Editing a nanobody against the DUF5082 domain-containing protein of Shouchella clausii

Target, the DUF5082 domain-containing protein (possibly just one domain of it): MYFWYKMVKIIAISSIHTKKTQKELKGMLQSVIQTKIRRTERQIVRLMDRLAEEKAHHIQIKESGGKVTEHGGWDIGYIEGRLFVLQDQLDDLKEIARLSET

Starting nanobody, numbered sequentially along the chain: QVQLQESGGGLVQAGGSLRLSCAAAGRTSSIYMMGWFRQAPGKEREFVGTMALISGRAYYADSVKGRFIISRDNAKNTVYLQMNSLKPEDTAVYYCAADKLNFGGSADYDYWGQGTQVTVSS

Predicted complex (target, then binder):
Amino acid sequence: MYFWYKMVKIIAISSIHTKKTQKELKGMLQSVIQTKIRRTERQIVRLMDRLAEEKAHHIQIKESGGKVTEHGGWDIGYIEGRLFVLQDQLDDLKEIARLSET
Amino acid sequence: QVQLQESGGGLVQAGGSLRLSCAAAGRTSSIYMMGWFRQAPGKEREFVGTMALISGRAYYADSVKGRFIISRDNAKNTVYLQMNSLKPEDTAVYYCAADKLNFGGSADYDYWGQGTQVTVSS
Repeated sequence: MYFWYKMVKIIAISSIHTKKTQKELKGMLQSVIQTKIRRTERQIVRLMDRLAEEKAHHIQIKESGGKVTEHGGWDIGYIEGRLFVLQDQLDDLKEIARLSET
Repeated sequence: QVQLQESGGGLVQAGGSLRLSCAAAGRTSSIYMMGWFRQAPGKEREFVGTMALISGRAYYADSVKGRFIISRDNAKNTVYLQMNSLKPEDTAVYYCAADKLNFGGSADYDYWGQGTQVTVSS
């Protein structure tokens, strides 16, 4: 009787500890995911500002009678490509975040 | 796709002010930039200004800096052009334009409105 009581207590204490550890790990994962989301969003904002500046500059050269060089077109395409990759990354992170809440 | 509709054009005396609106409808979630262009009779289309819709930062042609202000209302999917200290040289058809990301490497915008006439009398 005494041995059984001790064994039941040990199992109950172990079960409680395991649930707390899983909750802590889930919370840490969610925090890391949210940090990555915020970082990716900030990178997108900076590149969008850069893209707007490059497009404005490109158009201003054309209007002043200058020629838009191939390097000017490459800079716009480079920034657009980086934005595409970052948007795809952000979508993936948001899906991971959504799944981690279930 | 995306449809753009300008409004707010009209006749105004030199030194006056006017506010243009551009409402976006359709699949607007992919639009990251909206801007303003103008075309006077017998001239090529001229850049006026643009806004990066994520950050809200605006960029202007030198000819309008300090006089024109771009703003937005995200709840209405609408971008505005506040035109102050208007001059006869500002007389033109004003076009709203919107862009979505592509790999073309072009400064061109994907979507255009039909335009609104602004006439500044001396």

All structures and binding changes here were computed by a structure prediction model, and none was measured.

Design 1. Consider Tyr32 to Asp in the binder's CDR1, together with Ala52 to Met in its CDR2. Relative to the starting nanobody, my first reference, predicted affinity fell. The edits traded an aromatic ring for a negative charge and a methyl group for a long, flexible chain. Neither binder could be placed on the target with confidence, so there were no contacts to explain the drop.

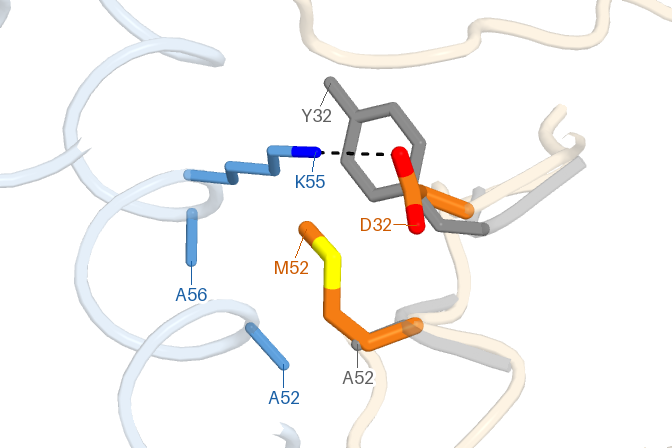
Tyr32 to Asp and Ala52 to Met near target Ala52, Lys55 and Ala56, with the old binder laid onto the new pose (old side chains gray, new ones orange, target residues blue). In every panel, a dashed line is a polar contact in that particular model; the text goes by what most predictions agree on, which may be fewer bonds.

Design 2. Here's my read on Leu101 to Tyr plus Asp108 to Glu, both in CDR3: probably no real difference in predicted affinity. One edit introduced a ring with a hydroxyl, and the other lengthened an acidic side chain. The binding position remained uncertain, and I kept the start as the reference.

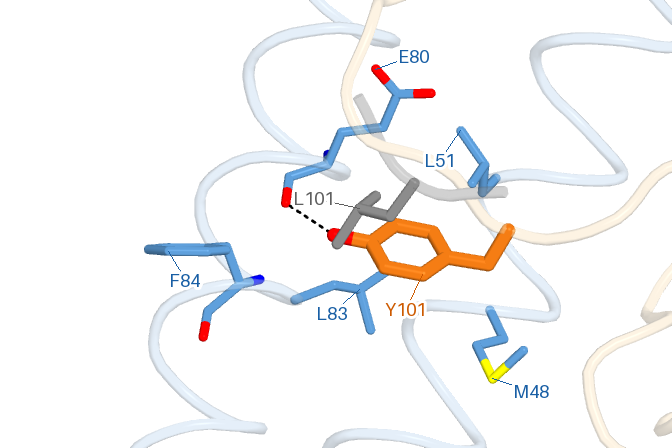
Leu101 to Tyr, with target Met48, Leu51, Glu80, Leu83 and Phe84.

Design 3. What Ser55 to Arg in CDR2 and Leu101 to Phe in CDR3 did to modelled binding was weaken it. Both side chains grew, and position 55 also acquired a positive charge. With no reliable placement before or after, I couldn't tell which change mattered, and neither was kept.

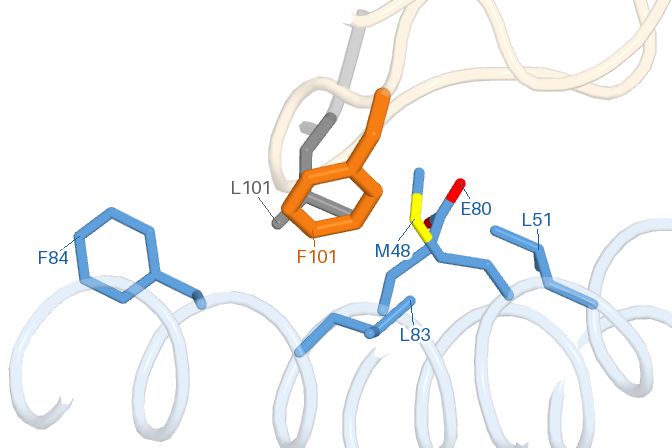
Leu101 to Phe, shown with target Met48, Leu51, Glu80, Leu83 and Phe84.

Design 4. With Ile54 to Asp and Tyr59 to Ser in place, both in CDR2, the binder was predicted to bind worse. Two bulky side chains became small polar ones, which generally leaves less surface to bury. That was only a possible reason, since the model again found no dependable arrangement.

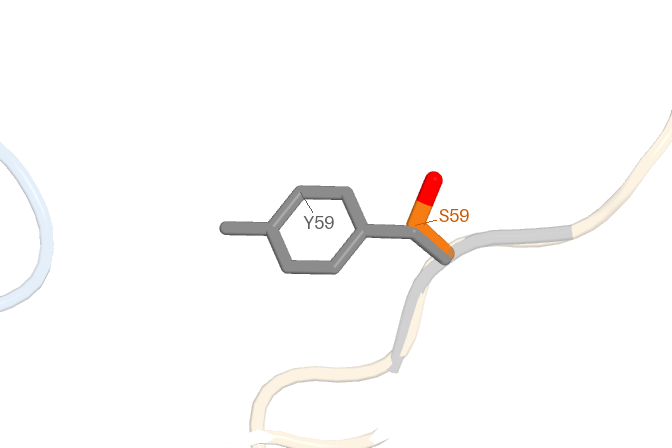
Tyr59 to Ser, with the old binder laid onto the new pose and no target residue close enough to draw.

Design 5. As for Tyr59 to Lys in CDR2 with Gly105 to Leu in CDR3, the binder ended up with weaker predicted binding. Lysine added a positive charge, and replacing a glycine can restrict the shapes a loop adopts. The docking was too uncertain to show whether either effect was responsible.

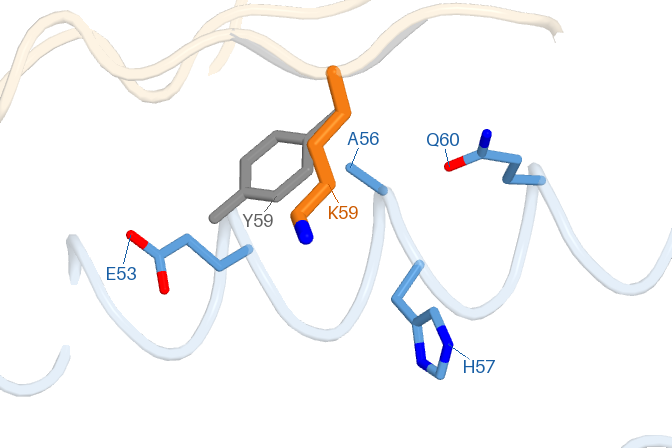
Tyr59 to Lys near target Glu53, Ala56, His57 and Gln60, with the old binder laid onto the new pose.

Design 6. The outcome of Ile54 to Phe, a lone CDR2 edit, was a complex of about the same computed stability. A larger hydrophobic group here did not settle the nanobody onto a definite site, and the start remained the reference.

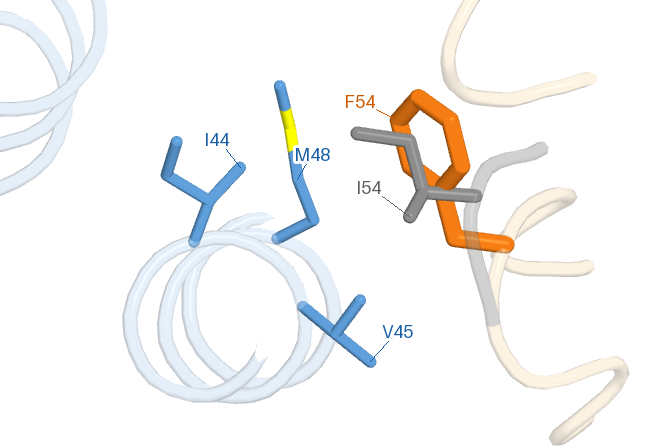
Ile54 to Phe, with target Ile44, Val45 and Met48.

Design 7. Consider Tyr59 to Gly in CDR2 and Gly104 to Leu in CDR3. Predicted affinity dropped below that of the reference. The pair removed a side chain from one loop and added one to the other, probably altering the flexibility of both, but there were no trustworthy contacts to check this against.

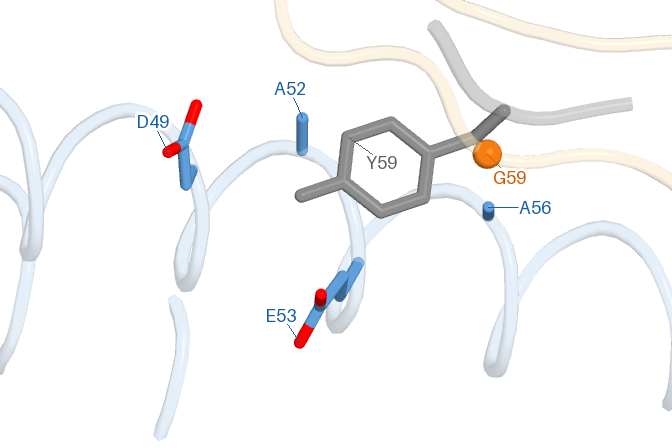
Tyr59 to Gly, with target Asp49, Ala52, Glu53 and Ala56.

Design 8. My read on Ser55 to Gln in CDR2 plus Ser106 to Ala in CDR3 was a probable loss in predicted affinity. Each edit removed a small hydroxyl side chain, replacing it with a longer amide or a methyl group. The binder's position stayed unresolved, and so did the cause.

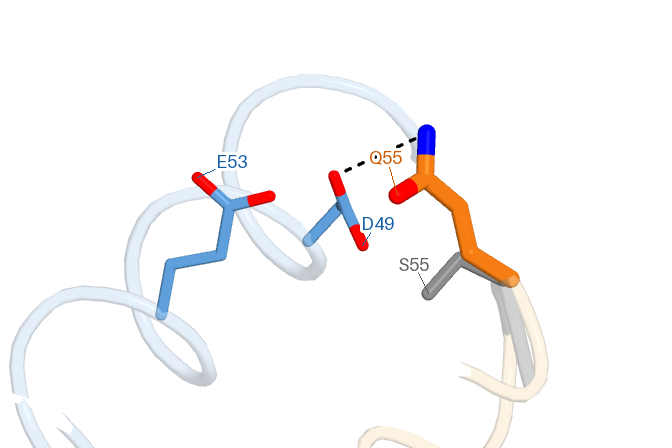
Ser55 to Gln near target Asp49 and Glu53, with the old binder laid onto the new pose.

Design 9. Ser55 to Arg and Tyr59 to Arg, together in CDR2, weakened modelled binding. Arginine can pair with acidic residues, and the target has plenty, but the added charge produced no convincing complex. Both designs with arginine at binder position 55 had now fallen below the start, though each carried a second edit.

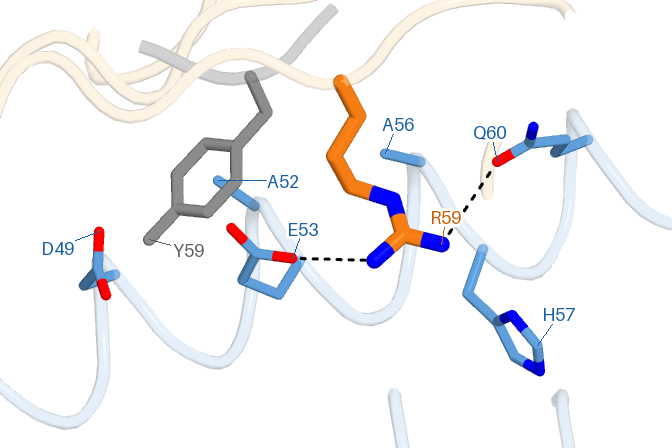
Tyr59 to Arg, with target Asp49, Glu53, Ala56 and Gln60 among the residues drawn.

Design 10. With Leu101 to Ile and Asp108 to Ser in CDR3, the binder was expected to bind about as well as the reference. This time the model did offer a readable arrangement: Ile101 rested against target Glu80 and Leu83, while Ser108 only grazed target Lys55. Those contacts brought no clear advantage, so the edits were not carried forward.

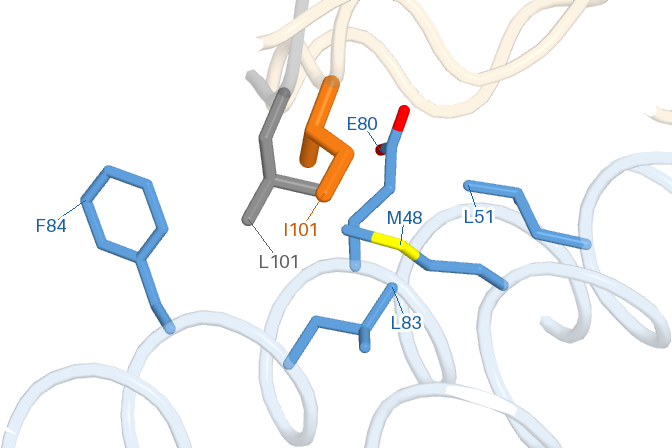
Leu101 to Ile, with target Met48, Leu51, Glu80, Leu83 and Phe84.

Design 11. As for Ile54 to Val with Tyr59 to Gln, both in CDR2, the binder ended up binding far better in the prediction. Where the start had no settled position, Val54 now lay against target Val45, and Gln59 hydrogen-bonded to target Glu53 while leaning on that residue and Ala56. Glutamine may have offered a useful mix of reach and neutral hydrogen bonding that Ser, Lys, Gly and Arg lacked. All of those came with other edits, though, and I couldn't separate Gln59 from Val54 either. This design became the reference.

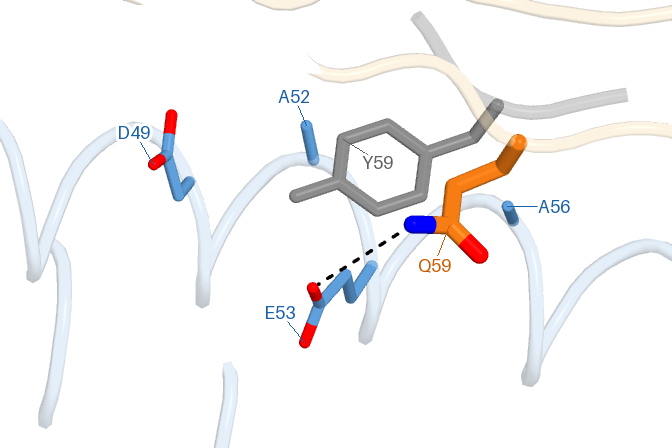
Tyr59 to Gln, with target Asp49, Ala52, Glu53 and Ala56.

Design 12. The outcome of Gln59 to Asn in CDR2 plus Asn102 to Tyr in CDR3 was a strongly destabilized complex in the model. In the reference, Gln59 hydrogen-bonded to target Glu53, and Asn102 just brushed target Glu80 and Phe84. Afterward, the binder could no longer be placed reliably. Asparagine is one carbon shorter than glutamine and may have fallen short of Glu53, or the tyrosine may have crowded the CDR3 contact. I dropped both edits.

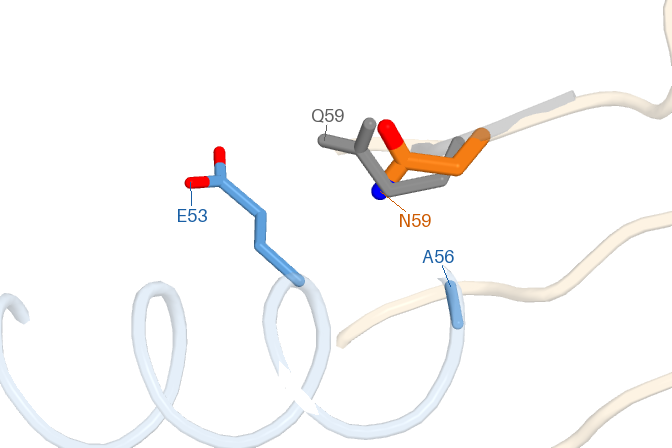
Gln59 to Asn, with target Glu53 and Ala56.

Design 13. Consider Ser106 to Phe alone in CDR3. Predicted affinity fell far below that of the reference. Ser106 had hydrogen-bonded to target Lys55 through its backbone, and the variant had no well-defined binding position. Phenylalanine has the same backbone groups, so I inferred that its bulk disturbed the loop shape that presented them.

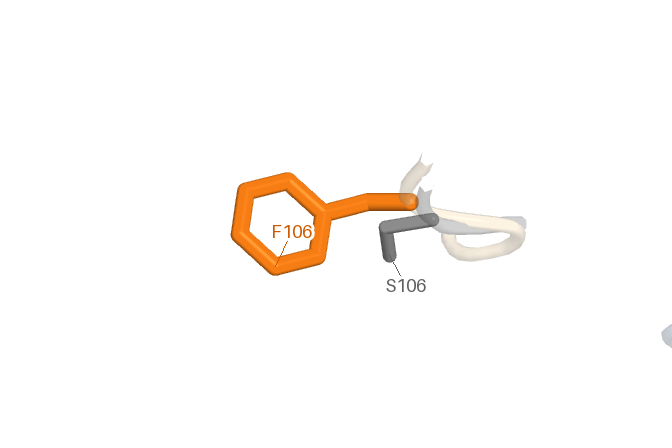
Ser106 to Phe, with no target residue near enough to be drawn.

Design 14. Here's my read on Ala52 to Arg in CDR2 with Leu101 to Gly in CDR3: probably a large loss in predicted affinity. The binder's Ala52 had sat against target Asp49, and Leu101 against target Glu80, Leu83 and Phe84. With the edits, the model lost any clear placement. Arginine may have been too big for its spot despite the nearby acid, while glycine removed a hydrophobic side chain and probably loosened the loop. Either could have accounted for the result.

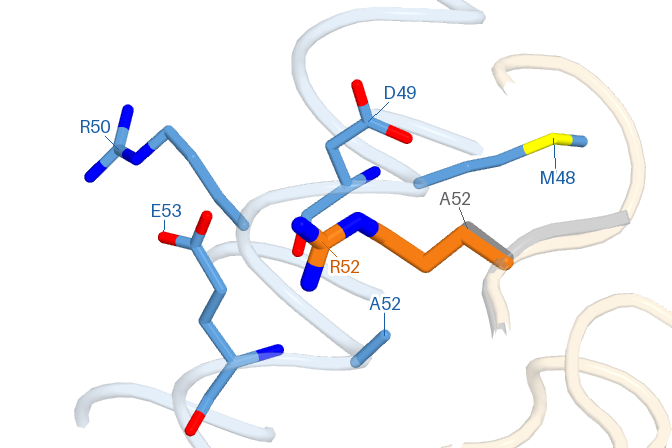
Ala52 to Arg near target Met48, Asp49, Arg50 and Glu53, with the variant laid onto the earlier design's pose.

Design 15. What Tyr32 to Leu in CDR1 did to computed binding was weaken it sharply. Tyr32 had lain against target Met48 and Leu51, whereas the leucine variant found no secure position. Since this was a single edit, it suggested that hydrophobicity alone was not enough here and that the ring's breadth or flat shape mattered. Design 11 remained the reference.

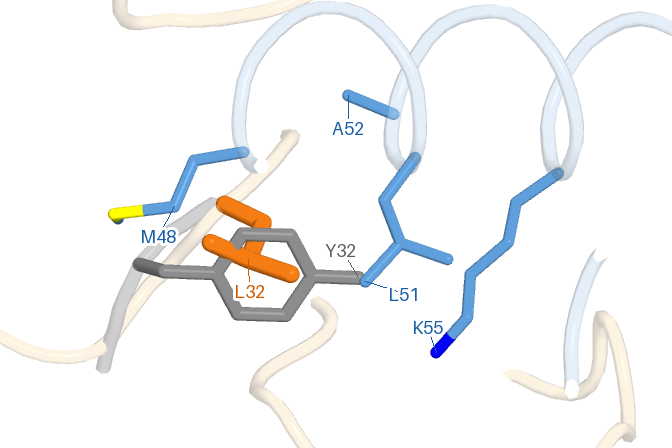
Tyr32 to Leu, with target Met48, Leu51, Ala52 and Lys55.

Design 16. With Tyr32 to Trp in CDR1, the binder was predicted to bind better. Trp32 kept tyrosine's contacts with target Met48 and Leu51 and extended to target Ala52 and Lys55. The larger ring system plausibly covered more of the helix face, including the hydrocarbon part of the lysine, which also fit the poorer showing of leucine. The gain came even though the binder's Ala52 lost touch with target Asp49, Val54 with target Val45, and Leu101 with target Glu80. This became the new reference.

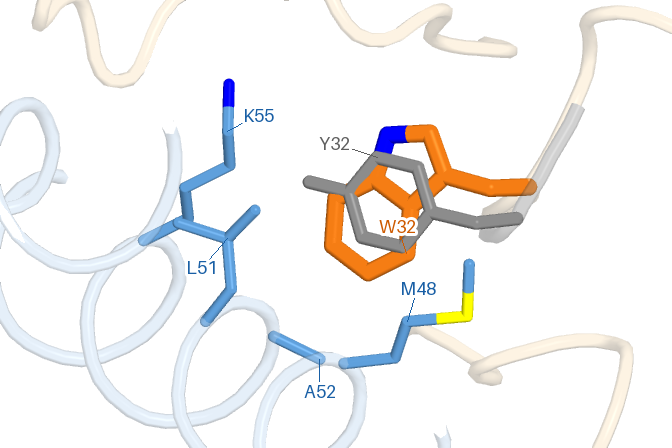
Tyr32 to Trp, with target Met48, Leu51, Ala52 and Lys55.

Design 17. As for Met33 to Ile in CDR1 with Asp110 to Ala in CDR3, the binder ended up with stronger predicted binding. Met33 had touched target Ala52 and Lys55. The shorter Ile33 touched only Ala52, and the binder's Tyr109 now came up against Lys55. Position 110 had no lasting target contact as either residue, so any effect there was presumably indirect, through charge or loop shape. CDR3 may have settled more closely around the lysine, but I couldn't credit one edit over the other. Both went into the new reference.

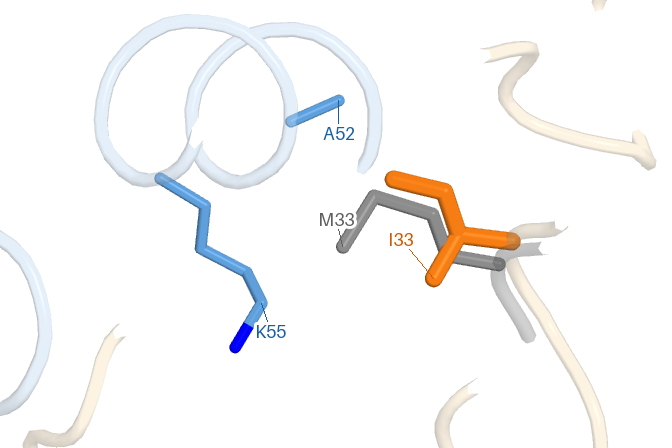
Met33 to Ile, with target Ala52 and Lys55.

Design 18. The outcome of Phe103 to His and Tyr109 to Phe, both in CDR3, was an essentially unchanged predicted stability. His103 kept phenylalanine's contact with target Phe84 but lost the one with Glu80. Phe109 lay against target Lys55 and Ile59 just as tyrosine had, hinting that the ring mattered more than the hydroxyl. The framework's Phe47 also picked up a contact with target Ile59. With no net gain, I kept the reference.

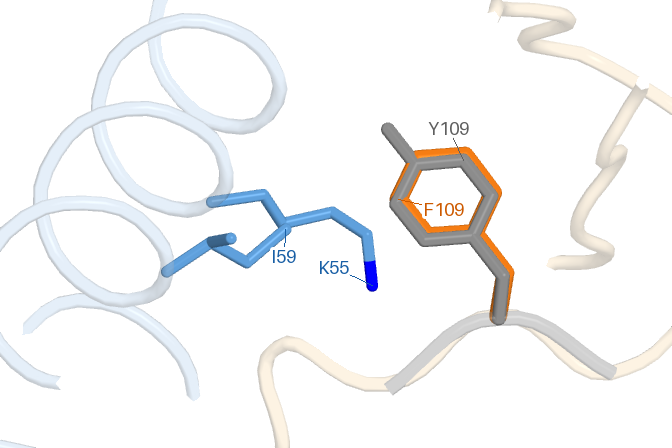
Tyr109 to Phe, with target Lys55 and Ile59.

Design 19. Consider Trp32 to Tyr in CDR1 along with Ser55 to Asn in CDR2. Predicted affinity was much lower than that of the reference. Tyr32 still met target Met48, Leu51 and Lys55 but no longer reached Ala52. Asn55 preserved serine's hydrogen bond to target Asp49 and pressed against that residue too, while the binder's Phe47 gained a contact with target Ile59 and Val54 with target Met48. The smaller ring probably cost something, given design 16, but the contacts didn't explain so large a drop, and Asn55 may have shared in it. Neither edit was kept.

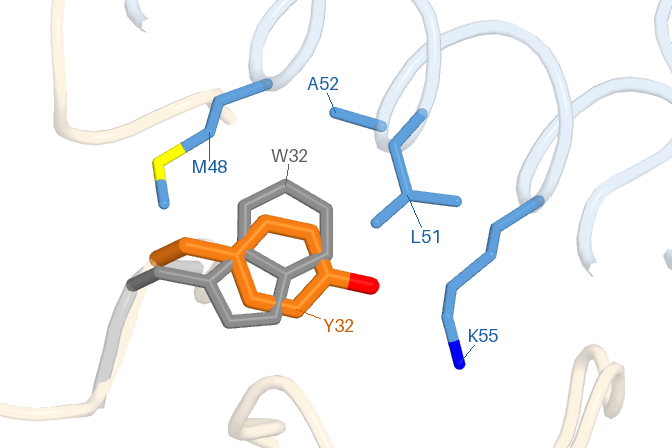
Trp32 to Tyr, with target Met48, Leu51, Ala52 and Lys55.

The best overall was design 17, which carried Tyr32 to Trp, Met33 to Ile, Ile54 to Val, Tyr59 to Gln and Asp110 to Ala. It was predicted to bind far better than the start, with moderate confidence in the modelled interface.

Its sequence: QVQLQESGGGLVQAGGSLRLSCAAAGRTSSIWIMGWFRQAPGKEREFVGTMALVSGRAQYADSVKGRFIISRDNAKNTVYLQMNSLKPEDTAVYYCAADKLNFGGSADYAYWGQGTQVTVSS

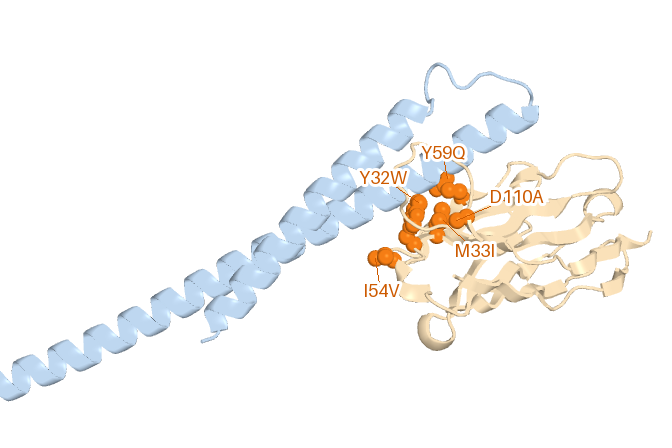
The whole final complex, with the target pale blue, the binder pale orange and the side chains that differ from the start as orange spheres.

The predictions favored a binder that covered the target's helical face from Met48 to Glu63 and also reached Glu80 and Phe84. The clearest preference was for a large aromatic at binder position 32, over target Met48, Leu51, Ala52 and Lys55. Single edits put Trp ahead of Tyr, and Tyr well ahead of Leu. Next door, the compact Ile33 rested on target Ala52, though it was only tested together with Ala110.

Target Lys55 was the hub for CDR3. It formed a salt bridge with the binder's Asp99, hydrogen-bonded to the backbone of Ser106, Ala107 and Asp108, and lay against Tyr109. The backbone of binder Gly104 and Gly105 hydrogen-bonded to target Glu80, so the model appeared to favor small residues from 104 to 107. Rings suited the flanking positions, with Phe103 against target Glu80 and Phe84, and Tyr109 reaching target Ile59. His103 and Phe109 were tolerated as a pair.

The target's acidic Asp49 and Glu53 were met by polar CDR2 residues: Ser55 hydrogen-bonded to Asp49, Arg57 formed salt bridges with both, and Gln59 lay against Glu53 and Ala56. Val54 arrived with Gln59 but had no steady contact in the final model. The framework contributed as well, with Phe37 against target Ile59, and Phe47 against Ala56 and Gln60 while making a backbone hydrogen bond to Glu63.

The predictions argued most directly against shrinking the aromatic at binder position 32 and against placing a bulky ring at 106. Evidence from paired edits, which is less certain, also discouraged enlarging Ala52 or Ser55, replacing Gly104 or Gly105 with leucine, shortening Gln59, putting tyrosine at 102, and reducing Leu101 to glycine. No design that added Arg or Lys to CDR2 improved predicted binding, despite the acidic patch it faced in the final model.